Engineer: The target is Doc, the death on curing toxin, from Cyclobacteriaceae. Its site is mostly helical, with some strand and loop residues, and our binder is an antibody Fv.

Target sequence: MEVRFSEWAKICLKEIYDHYSEEASPEKATEIVNKIIDRAETLDNYPDRGRVEDDLISLGKGHRYLQEYHYKIIYKVDSEIVIVTDIFSNYQKPTKKPKRNK

Starting binder: VH: QVQLVQSGAEVKKPGASVKVSCKGSGYDFDLNLLHWVRQAPGQRLEWIGEILTGLRYIKYNQKFKGRVTLTVDISASTAYMELSSLRSEDTAVYYCARLWFENGVSFFDIWGQGTLVTVSS VL: DVVMTQSPLSLPVTPGEPASISCRSSQSLVNDSGNTLLNWYLQKPGQSPQLLIYGASNRFSGVPDRFSGSGSGTDFTLKISRVEAEDVGVYYCMQNLEFPYTFGQGTKVEIK

A model of the two together, with the target as the first chain:
């Protein structure tokens, strides 16, 4: 099954990289972001392995998540494609999730 | 000032491989979406794939499954597209292009000059 | 794959006159945020493509205001209010809503 990142999810990867590149180093930022990507790519074999994302039940699109570091990798399954819709920090307020994942 | 400069034209035999380079300058090459697109003579443009430079995010057009490989040498600010098992129908001009994002929309704002790959016996 | 269909495929024009190019997609190009993922490119003879219009109607920086884009959903139009000699080339519409990204056949604009 193919794993795809939405345009918003790709922006999130860039923002995470910029944060750790400034706070630590480019090498550390690369390590962190690549682990997030690798974690998401595991959904190609087992797309139902993530937990249901309770904060997005109202969207009715079956959002689930995987955890890597303090980030939720939020995704949905659309036909034969897994779409990563957001990469959401556990430190952000849950009320932002529905708008970000439409 | 912002540029993508590609390697020169190549002539190849069927069954060979070609590796086209695309060097970025005038901007921070890292963490940008770089795409590859080709145009066979007299044909429409055809998307090959994308890579997020410096990271392990790579996506391919299924049409090229197993024959195309996208890589990046971050220290040289250079991306590469390798196409293997070449056929005569792979004769085309190959472009790299930067995907930019603004106002909720993405688009190719900078294109390389193109690299002609000719596959002939 | 999303099929992009342009018309006309060949458009001879007299300098100073308007030109109009149609592009139709096989499905809506509006994303979940309400943005339209339709872009227009010009490929001048011997050159790589260059961006003219993004998001159906937004003129890219440095593009003359004689170029305008309109439409939404599946039907789009590029207009040139007064064609100049430098406007010759092949015009392509492109969608980047879904993989693979796809282009129209091209519309060759030339001076008659």
């Amino acid at each position: 099954m193919e794993v795809r990142f939405s345009e918003w999810a790709k922006i999130c990867l860039k923002e995470i990289y910029d944060h750790y590149s400034e706070e630590a180093s480019p090498e550390k930022a690369t390590e962190i972001v690549n682990k997030i990507i690798d974690r998401a790519e595991t959904l190609d074999n087992y797309p139902d392995r993530g937990r249901v994302e309770d904060d997005l039940i109202s969207l009715g699109k079956g959002h689930r998540y995987l955890q890597e570091y303090h980030y939720k990798i939020i995704y949905k399954v659309d036909s034969e494609i897994v779409i990563v819709t957001d990469i959401f920090s556990n430190y952000q307020k849950p009320t932002k999730k529905p708008k970000r994942n439409k | 000032q912002v540029q993508l400069v590609q390697s020169g034209a190549e002539v190849k035999k069927p069954g060979a491989s070609v590796k086209v380079s695309c060097k970025g300058s005038g901007y921070d090459f890292d963490l940008n979406l770089l795409h590859w697109v080709r145009q066979a003579p007299g044909q429409r443009l055809e998307w090959i794939g994308e890579i997020l430079t410096g990271l392990r995010y790579i996506k391919y057009n299924q049409k090229f499954k197993g024959r195309v490989t996208l890589t990046v040498d971050i220290s040289a600010s250079t991306a590469y597209m390798e196409l293997s098992s070449l056929r005569s129908e792979d004769t085309a001009v190959y472009y790299c292009a930067r995907l930019w994002f603004e106002n909720g929309v993405s688009f190719f704002d900078i294109w390389g000059q193109g690299t002609l790959v000719t596959v002939s016996s | 794959d999303v099929v992009m269909t342009q018309s006309p495929l060949s458009l001879p024009v007299t300098p100073g006159e308007p030109a109009s190019i149609s592009c139709r997609s096989s499905q809506s190009l509006v994303n979940d945020s309400g943005n339209t993922l339709l872009n227009w490119y010009l490929q001048k003879p011997g050159q790589s493509p260059q961006l003219l219009i993004y998001g159906a109607s937004n003129r890219f920086s440095g593009v003359p205001d004689r170029f305008s884009g309109s439409g939404s959903g599946t039907d789009f139009t590029l207009k040139i209010s007064r064609v100049e000699a430098e406007d010759v080339g092949v015009y392509y519409c492109m969608q980047n809503l879904e993989f693979p990204y796809t282009f129209g056949q091209g519309t060759k604009v030339e001076i008659k």

Analyst: Every structure and binding outcome we discuss comes from modeled target–binder complexes, so all are predictions and none is measured. HC and LC mark the binder's heavy and light chains, numbered sequentially along each chain. The parent sequence is the best design so far, against which each candidate is compared.

Engineer: What does LC F99L do? That CDR-L3 phenylalanine rests against target R4.

Analyst: Predicted affinity is lower, so the parent sequence stays. The candidate has no reliable modeled pose, which leaves the cause unclear.

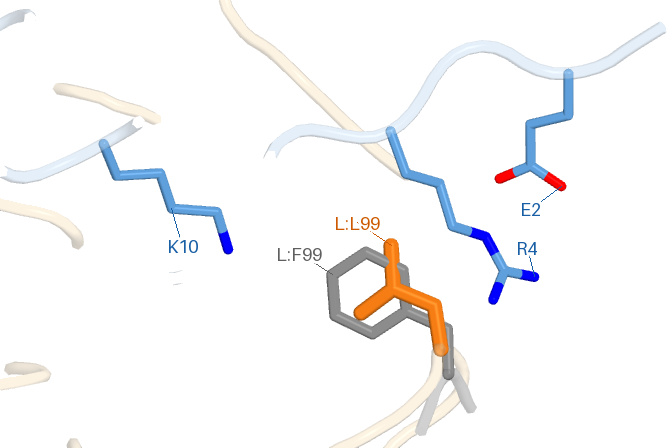
LC F99L near target E2, R4 and K10, with the old side chain gray, the new one orange and target residues blue. Here and below, any dashes link polar atoms that lie close in one sampled model; the text counts only contacts that most of the models share.

Engineer: And HC R56P, in CDR-H2? The arginine touches target N34, makes a backbone hydrogen bond to it, and forms a salt bridge with target D38.

Analyst: This candidate is expected to be a weaker binder, and arginine is retained. Its pose is uncertain, but proline cannot form that salt bridge and restricts the backbone, either of which could matter.

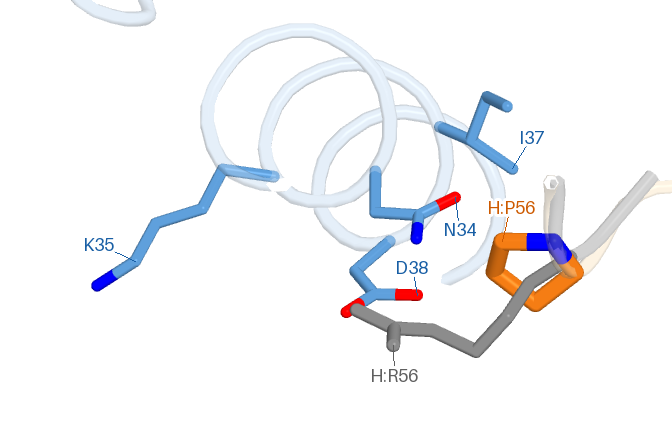
HC R56P, overlaid on the parent's pose, near target N34, I37 and D38.

Engineer: In CDR-H1, HC L31 contacts target Y17. How does HC L31F fare?

Analyst: Predicted affinity is higher, making this the parent sequence. Phenylalanine keeps target Y17 and reaches L13, K14 and V33, while HC Y57 picks up target I37. The larger ring probably covers this mostly hydrophobic helical patch more fully.

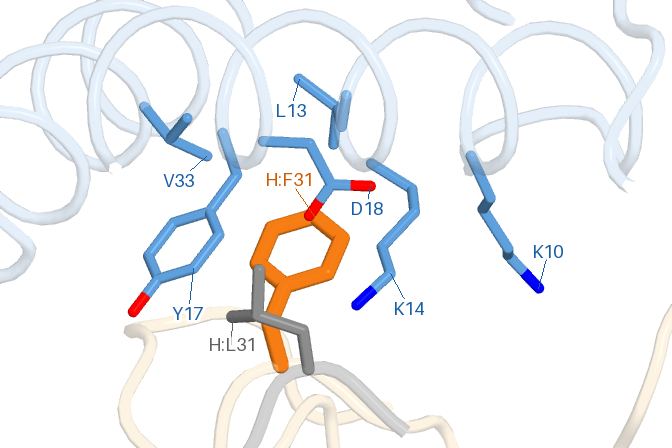
HC L31F among target L13, K14, Y17 and V33.

Engineer: What about HC L55N? This CDR-H2 leucine lies against target T30 and V33.

Analyst: It is expected to be a much weaker binder, so leucine stays. No dependable pose emerges. A short side chain with a polar amide may offer too little nonpolar surface for that patch.

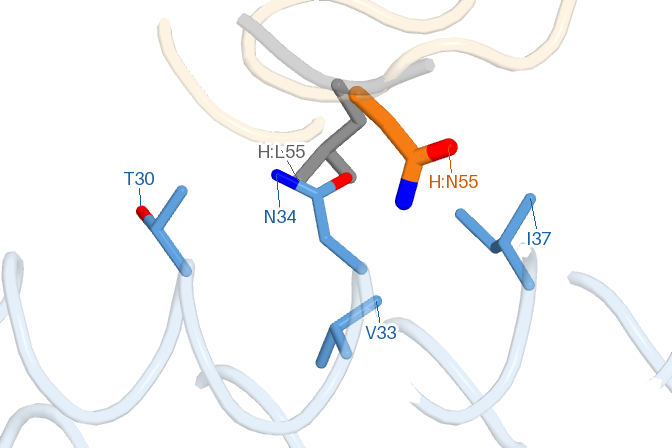
HC L55N, overlaid on the parent's pose, beside target T30, V33, N34 and I37.

Engineer: In the same loop, HC Y57 hydrogen-bonds to the backbone of target F5 and touches target F5, K10 and I37. What happens with HC Y57W?

Analyst: Predicted affinity is lower, and the mutation is dropped. Tryptophan still meets target F5 and I37 but loses the hydrogen bond and the K10 contact. HC R56 also loses its hold on target N34. LC L37 gains contact with target E7 and LC Y101 a hydrogen bond to target K10, apparently without compensating. The bulkier ring, which lacks a hydroxyl, may shift the loop.

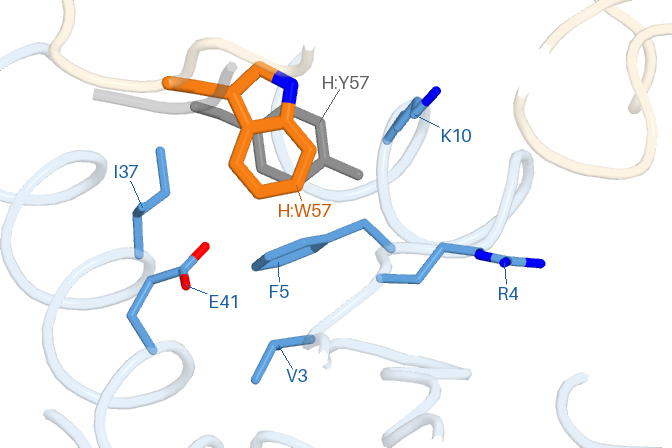
HC Y57W with target F5, K10 and I37.

Engineer: HC S106, in CDR-H3, only grazes target E7. What does HC S106Y give?

Analyst: Much lower predicted affinity, so serine remains. The complex cannot be placed with confidence; perhaps there is no room for a ring here.

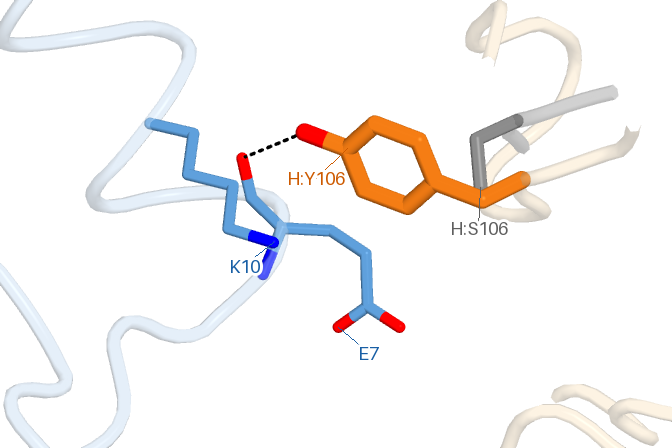
HC S106Y near target E7 and K10.

Engineer: How does LC F99L do in the current parent sequence? The phenylalanine still contacts target R4.

Analyst: Here it is expected to be a much stronger binder, and it is carried forward. Leucine keeps the contact with target R4 and adds a backbone hydrogen bond to it. Meanwhile, HC Y57 loses target K10 and I37, and HC F101 loses target E7. The smaller side chain may let the backbone settle closer, but only in some settings: the same mutation lowers predicted affinity without HC L31F. The contacts don't explain that dependence.

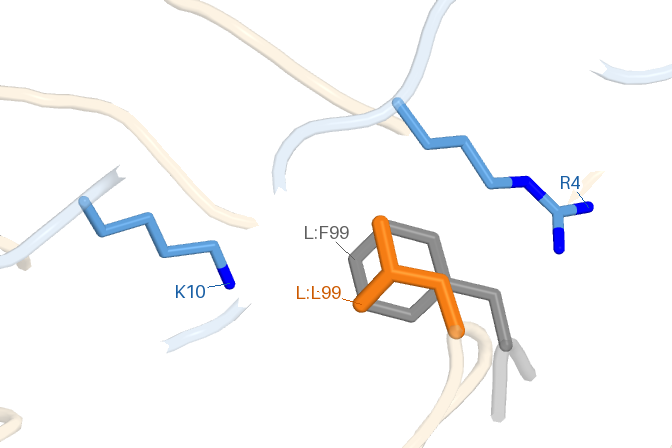
LC F99L beside target R4 and K10.

Engineer: In CDR-L1, LC L37 makes only marginal contact with target E7. What about LC L37Y?

Analyst: Predicted affinity is higher, and tyrosine joins the parent sequence. It sits against target E7, and HC L55 gains contact with target V33. The longer side chain likely spans a gap that leucine leaves open.

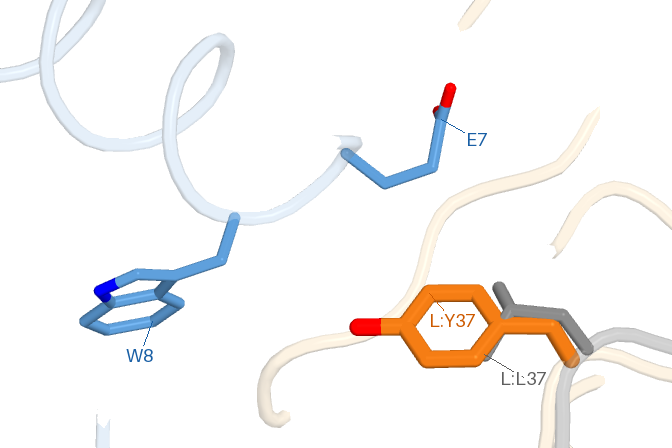
LC L37Y next to target E7 and W8.

Engineer: And HC L33F, where the CDR-H1 leucine touches target K10?

Analyst: That is expected to be a stronger binder and becomes the parent sequence. Phenylalanine touches the same lysine, while HC L55 gains target N34 and LC D32 gains target K61. A flat ring may support the lysine's hydrocarbon stem better, though the changes elsewhere could contribute.

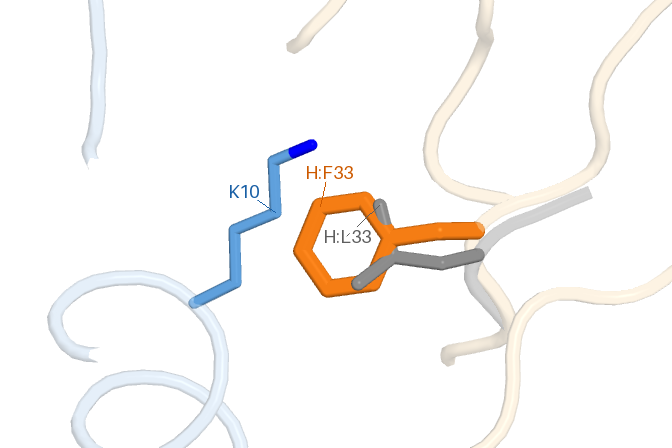
HC L33F with target K10.

Engineer: Nearby, HC H35 just brushes target K10. How does HC H35N compare?

Analyst: Predicted affinity is about the same, so histidine stays. Asparagine makes no consistent target contact, suggesting that the original one contributes little.

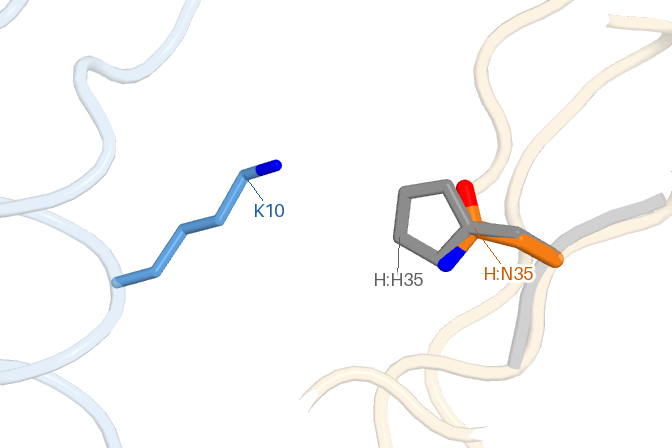
HC H35N near target K10.

Engineer: HC L55 now lies against target T30, V33 and N34. What does HC L55Q do?

Analyst: It is expected to bind about as well, and the parent sequence stands. Glutamine keeps target T30 and V33 but not N34. LC S33 gains target N101 and loses its hydrogen bond to the backbone of target K99. Polarity alone therefore seems not to explain the asparagine result. Glutamine's extra methylene may preserve packing, although the two candidates have different parents.

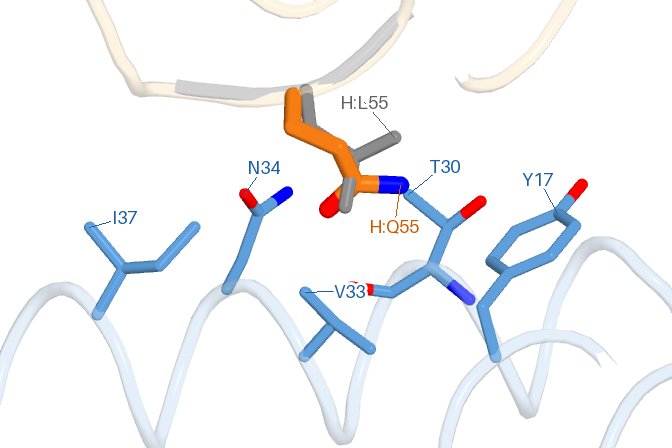
HC L55Q beside target T30, V33 and N34.

Engineer: In CDR-L1, LC D32 touches target K61 and K102, with a salt bridge to K61. What about LC D32S?

Analyst: There is little change in predicted affinity, and aspartate remains. Serine loses the salt bridge and only skims target K102. These loop lysines may be mobile and well solvated, so pairing with them could be worth little.

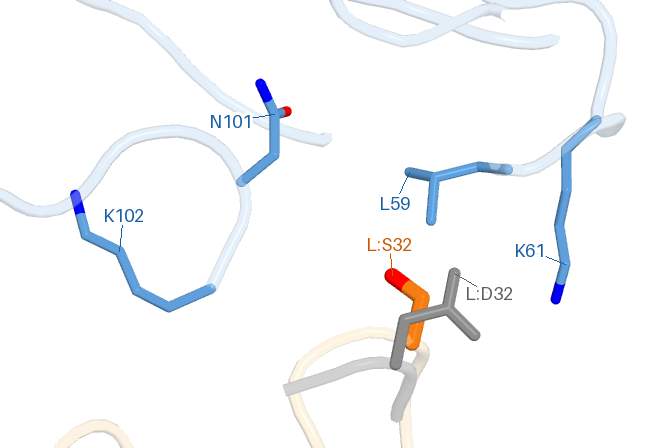
LC D32S near target K61 and K102.

Engineer: What if HC L55V replaces the leucine on target T30, V33 and N34?

Analyst: Predicted affinity is similar, so leucine is kept. Valine holds those contacts and adds target I37. Target K14 also gains a backbone hydrogen bond from HC F31, a hydrogen bond from HC N32 and contact with HC F33, without evident benefit. Like leucine and glutamine, valine probably supplies enough nonpolar surface.

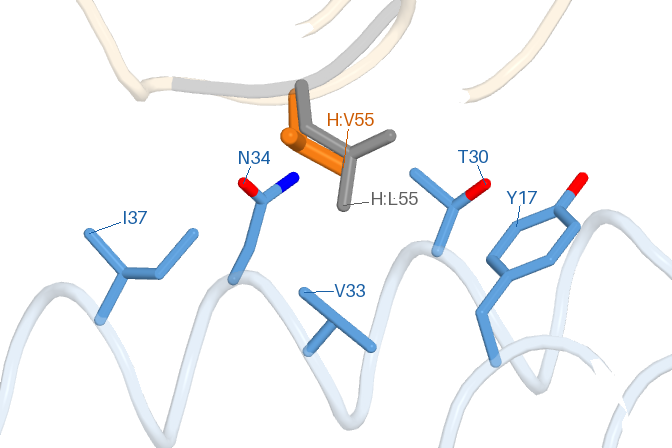
HC L55V among target T30, V33, N34 and I37.

Engineer: LC S33, in CDR-L1, hydrogen-bonds to the backbone of target K99 and touches target K102. And LC S33Q?

Analyst: It is expected to be a comparable binder and isn't adopted. Glutamine instead meets target W8 and R100, hydrogen-bonding to the R100 backbone, while LC D32 loses its packing against target K61. This looks like an even trade.

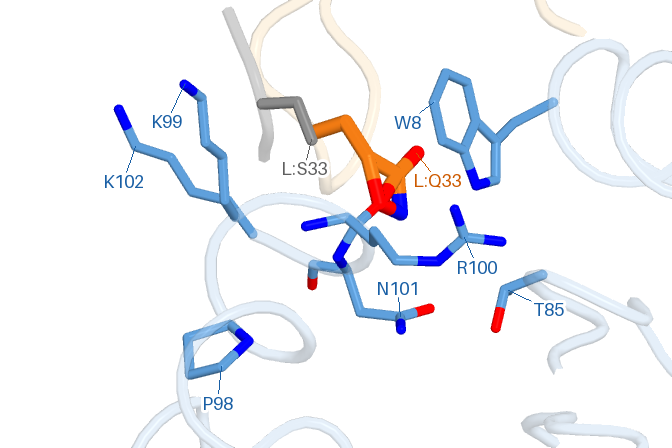
LC S33Q with target W8, K99, R100 and K102.

Engineer: In CDR-H2, HC K59 hydrogen-bonds to the backbone of target V3 and forms a salt bridge with target E41. How does HC K59H fare?

Analyst: Predicted affinity is essentially unchanged, and lysine stays. Histidine keeps the hydrogen bond but loses the salt bridge, while HC Y57 regains target I37. Either the charge pair matters little or the added packing offsets its loss.

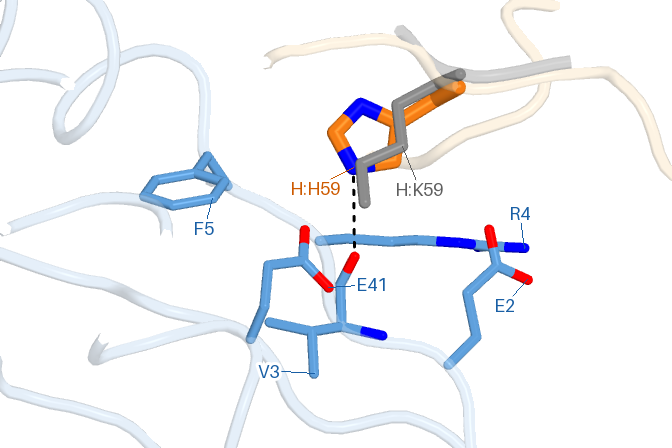
HC K59H near target V3 and E41.

Engineer: LC N31, in CDR-L1, rests on target K102. What does LC N31D do?

Analyst: The candidate is expected to bind similarly, so asparagine remains. Aspartate hardly reaches that lysine and forms no salt bridge, which may be why the opposite charge brings nothing.

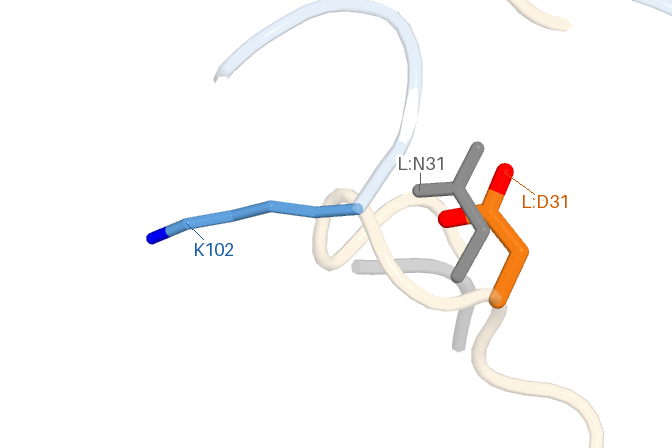
LC N31D beside target K102.

Engineer: And LC N31Y, replacing that same asparagine on target K102?

Analyst: Predicted affinity stays about level, and the parent sequence is unchanged. Tyrosine leaves target K102 and lightly touches target K76 and T85, while LC S33 loses its hydrogen bond to target K99. This position seems to contribute little with any of these side chains.

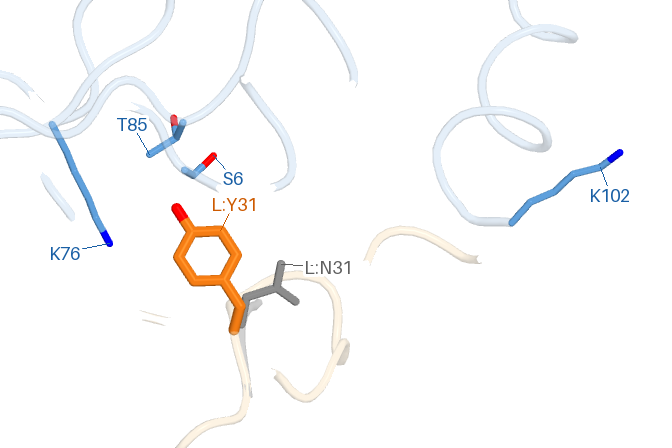
LC N31Y with target K76, T85 and K102.

Engineer: Which design comes out best overall?

Analyst: The one carrying HC L31F/L33F and LC L37Y/F99L. It is expected to be a much stronger binder than the start, and its interface is modeled with confidence.

Its sequence: VH: QVQLVQSGAEVKKPGASVKVSCKGSGYDFDFNFLHWVRQAPGQRLEWIGEILTGLRYIKYNQKFKGRVTLTVDISASTAYMELSSLRSEDTAVYYCARLWFENGVSFFDIWGQGTLVTVSS VL: DVVMTQSPLSLPVTPGEPASISCRSSQSLVNDSGNTYLNWYLQKPGQSPQLLIYGASNRFSGVPDRFSGSGSGTDFTLKISRVEAEDVGVYYCMQNLELPYTFGQGTKVEIK

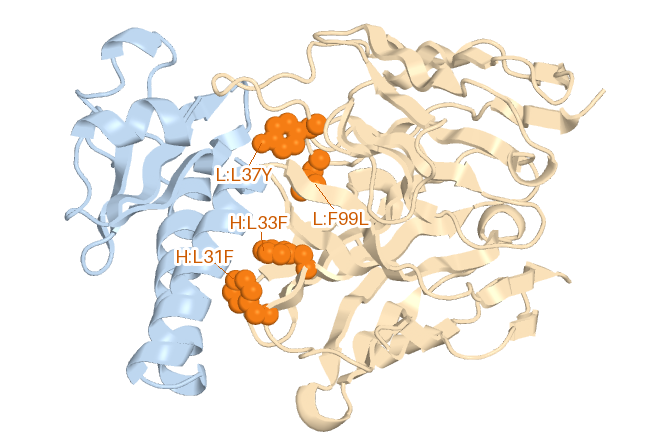
The whole final complex, with the target pale blue, the binder pale orange, and HC L31F/L33F and LC L37Y/F99L as orange spheres.

Engineer: So what does this target want from a binder?

Analyst: The predictions favor aromatic side chains against its helices: HC F31 on the patch around target L13 and Y17, HC F33 on target K10, and LC Y37 on target E7. Polar partners surround those charged residues, with HC E50 forming a salt bridge to K10, HC S106 hydrogen-bonding to E7, and LC Y101 to both. At target R4, they favor LC L99, but only in the background containing HC F31.

In CDR-H2, they favor keeping HC R56 against target N34 and D38, HC Y57 on target F5, and some nonpolar surface at HC 55, where leucine, valine and glutamine all serve. The mutations tried at HC 35, HC 59 and LC 31 to 33 make little predicted difference, even when a salt bridge is lost. The ones to avoid are proline at HC 56, tryptophan at HC 57 and, above all, asparagine at HC 55 and tyrosine at HC 106.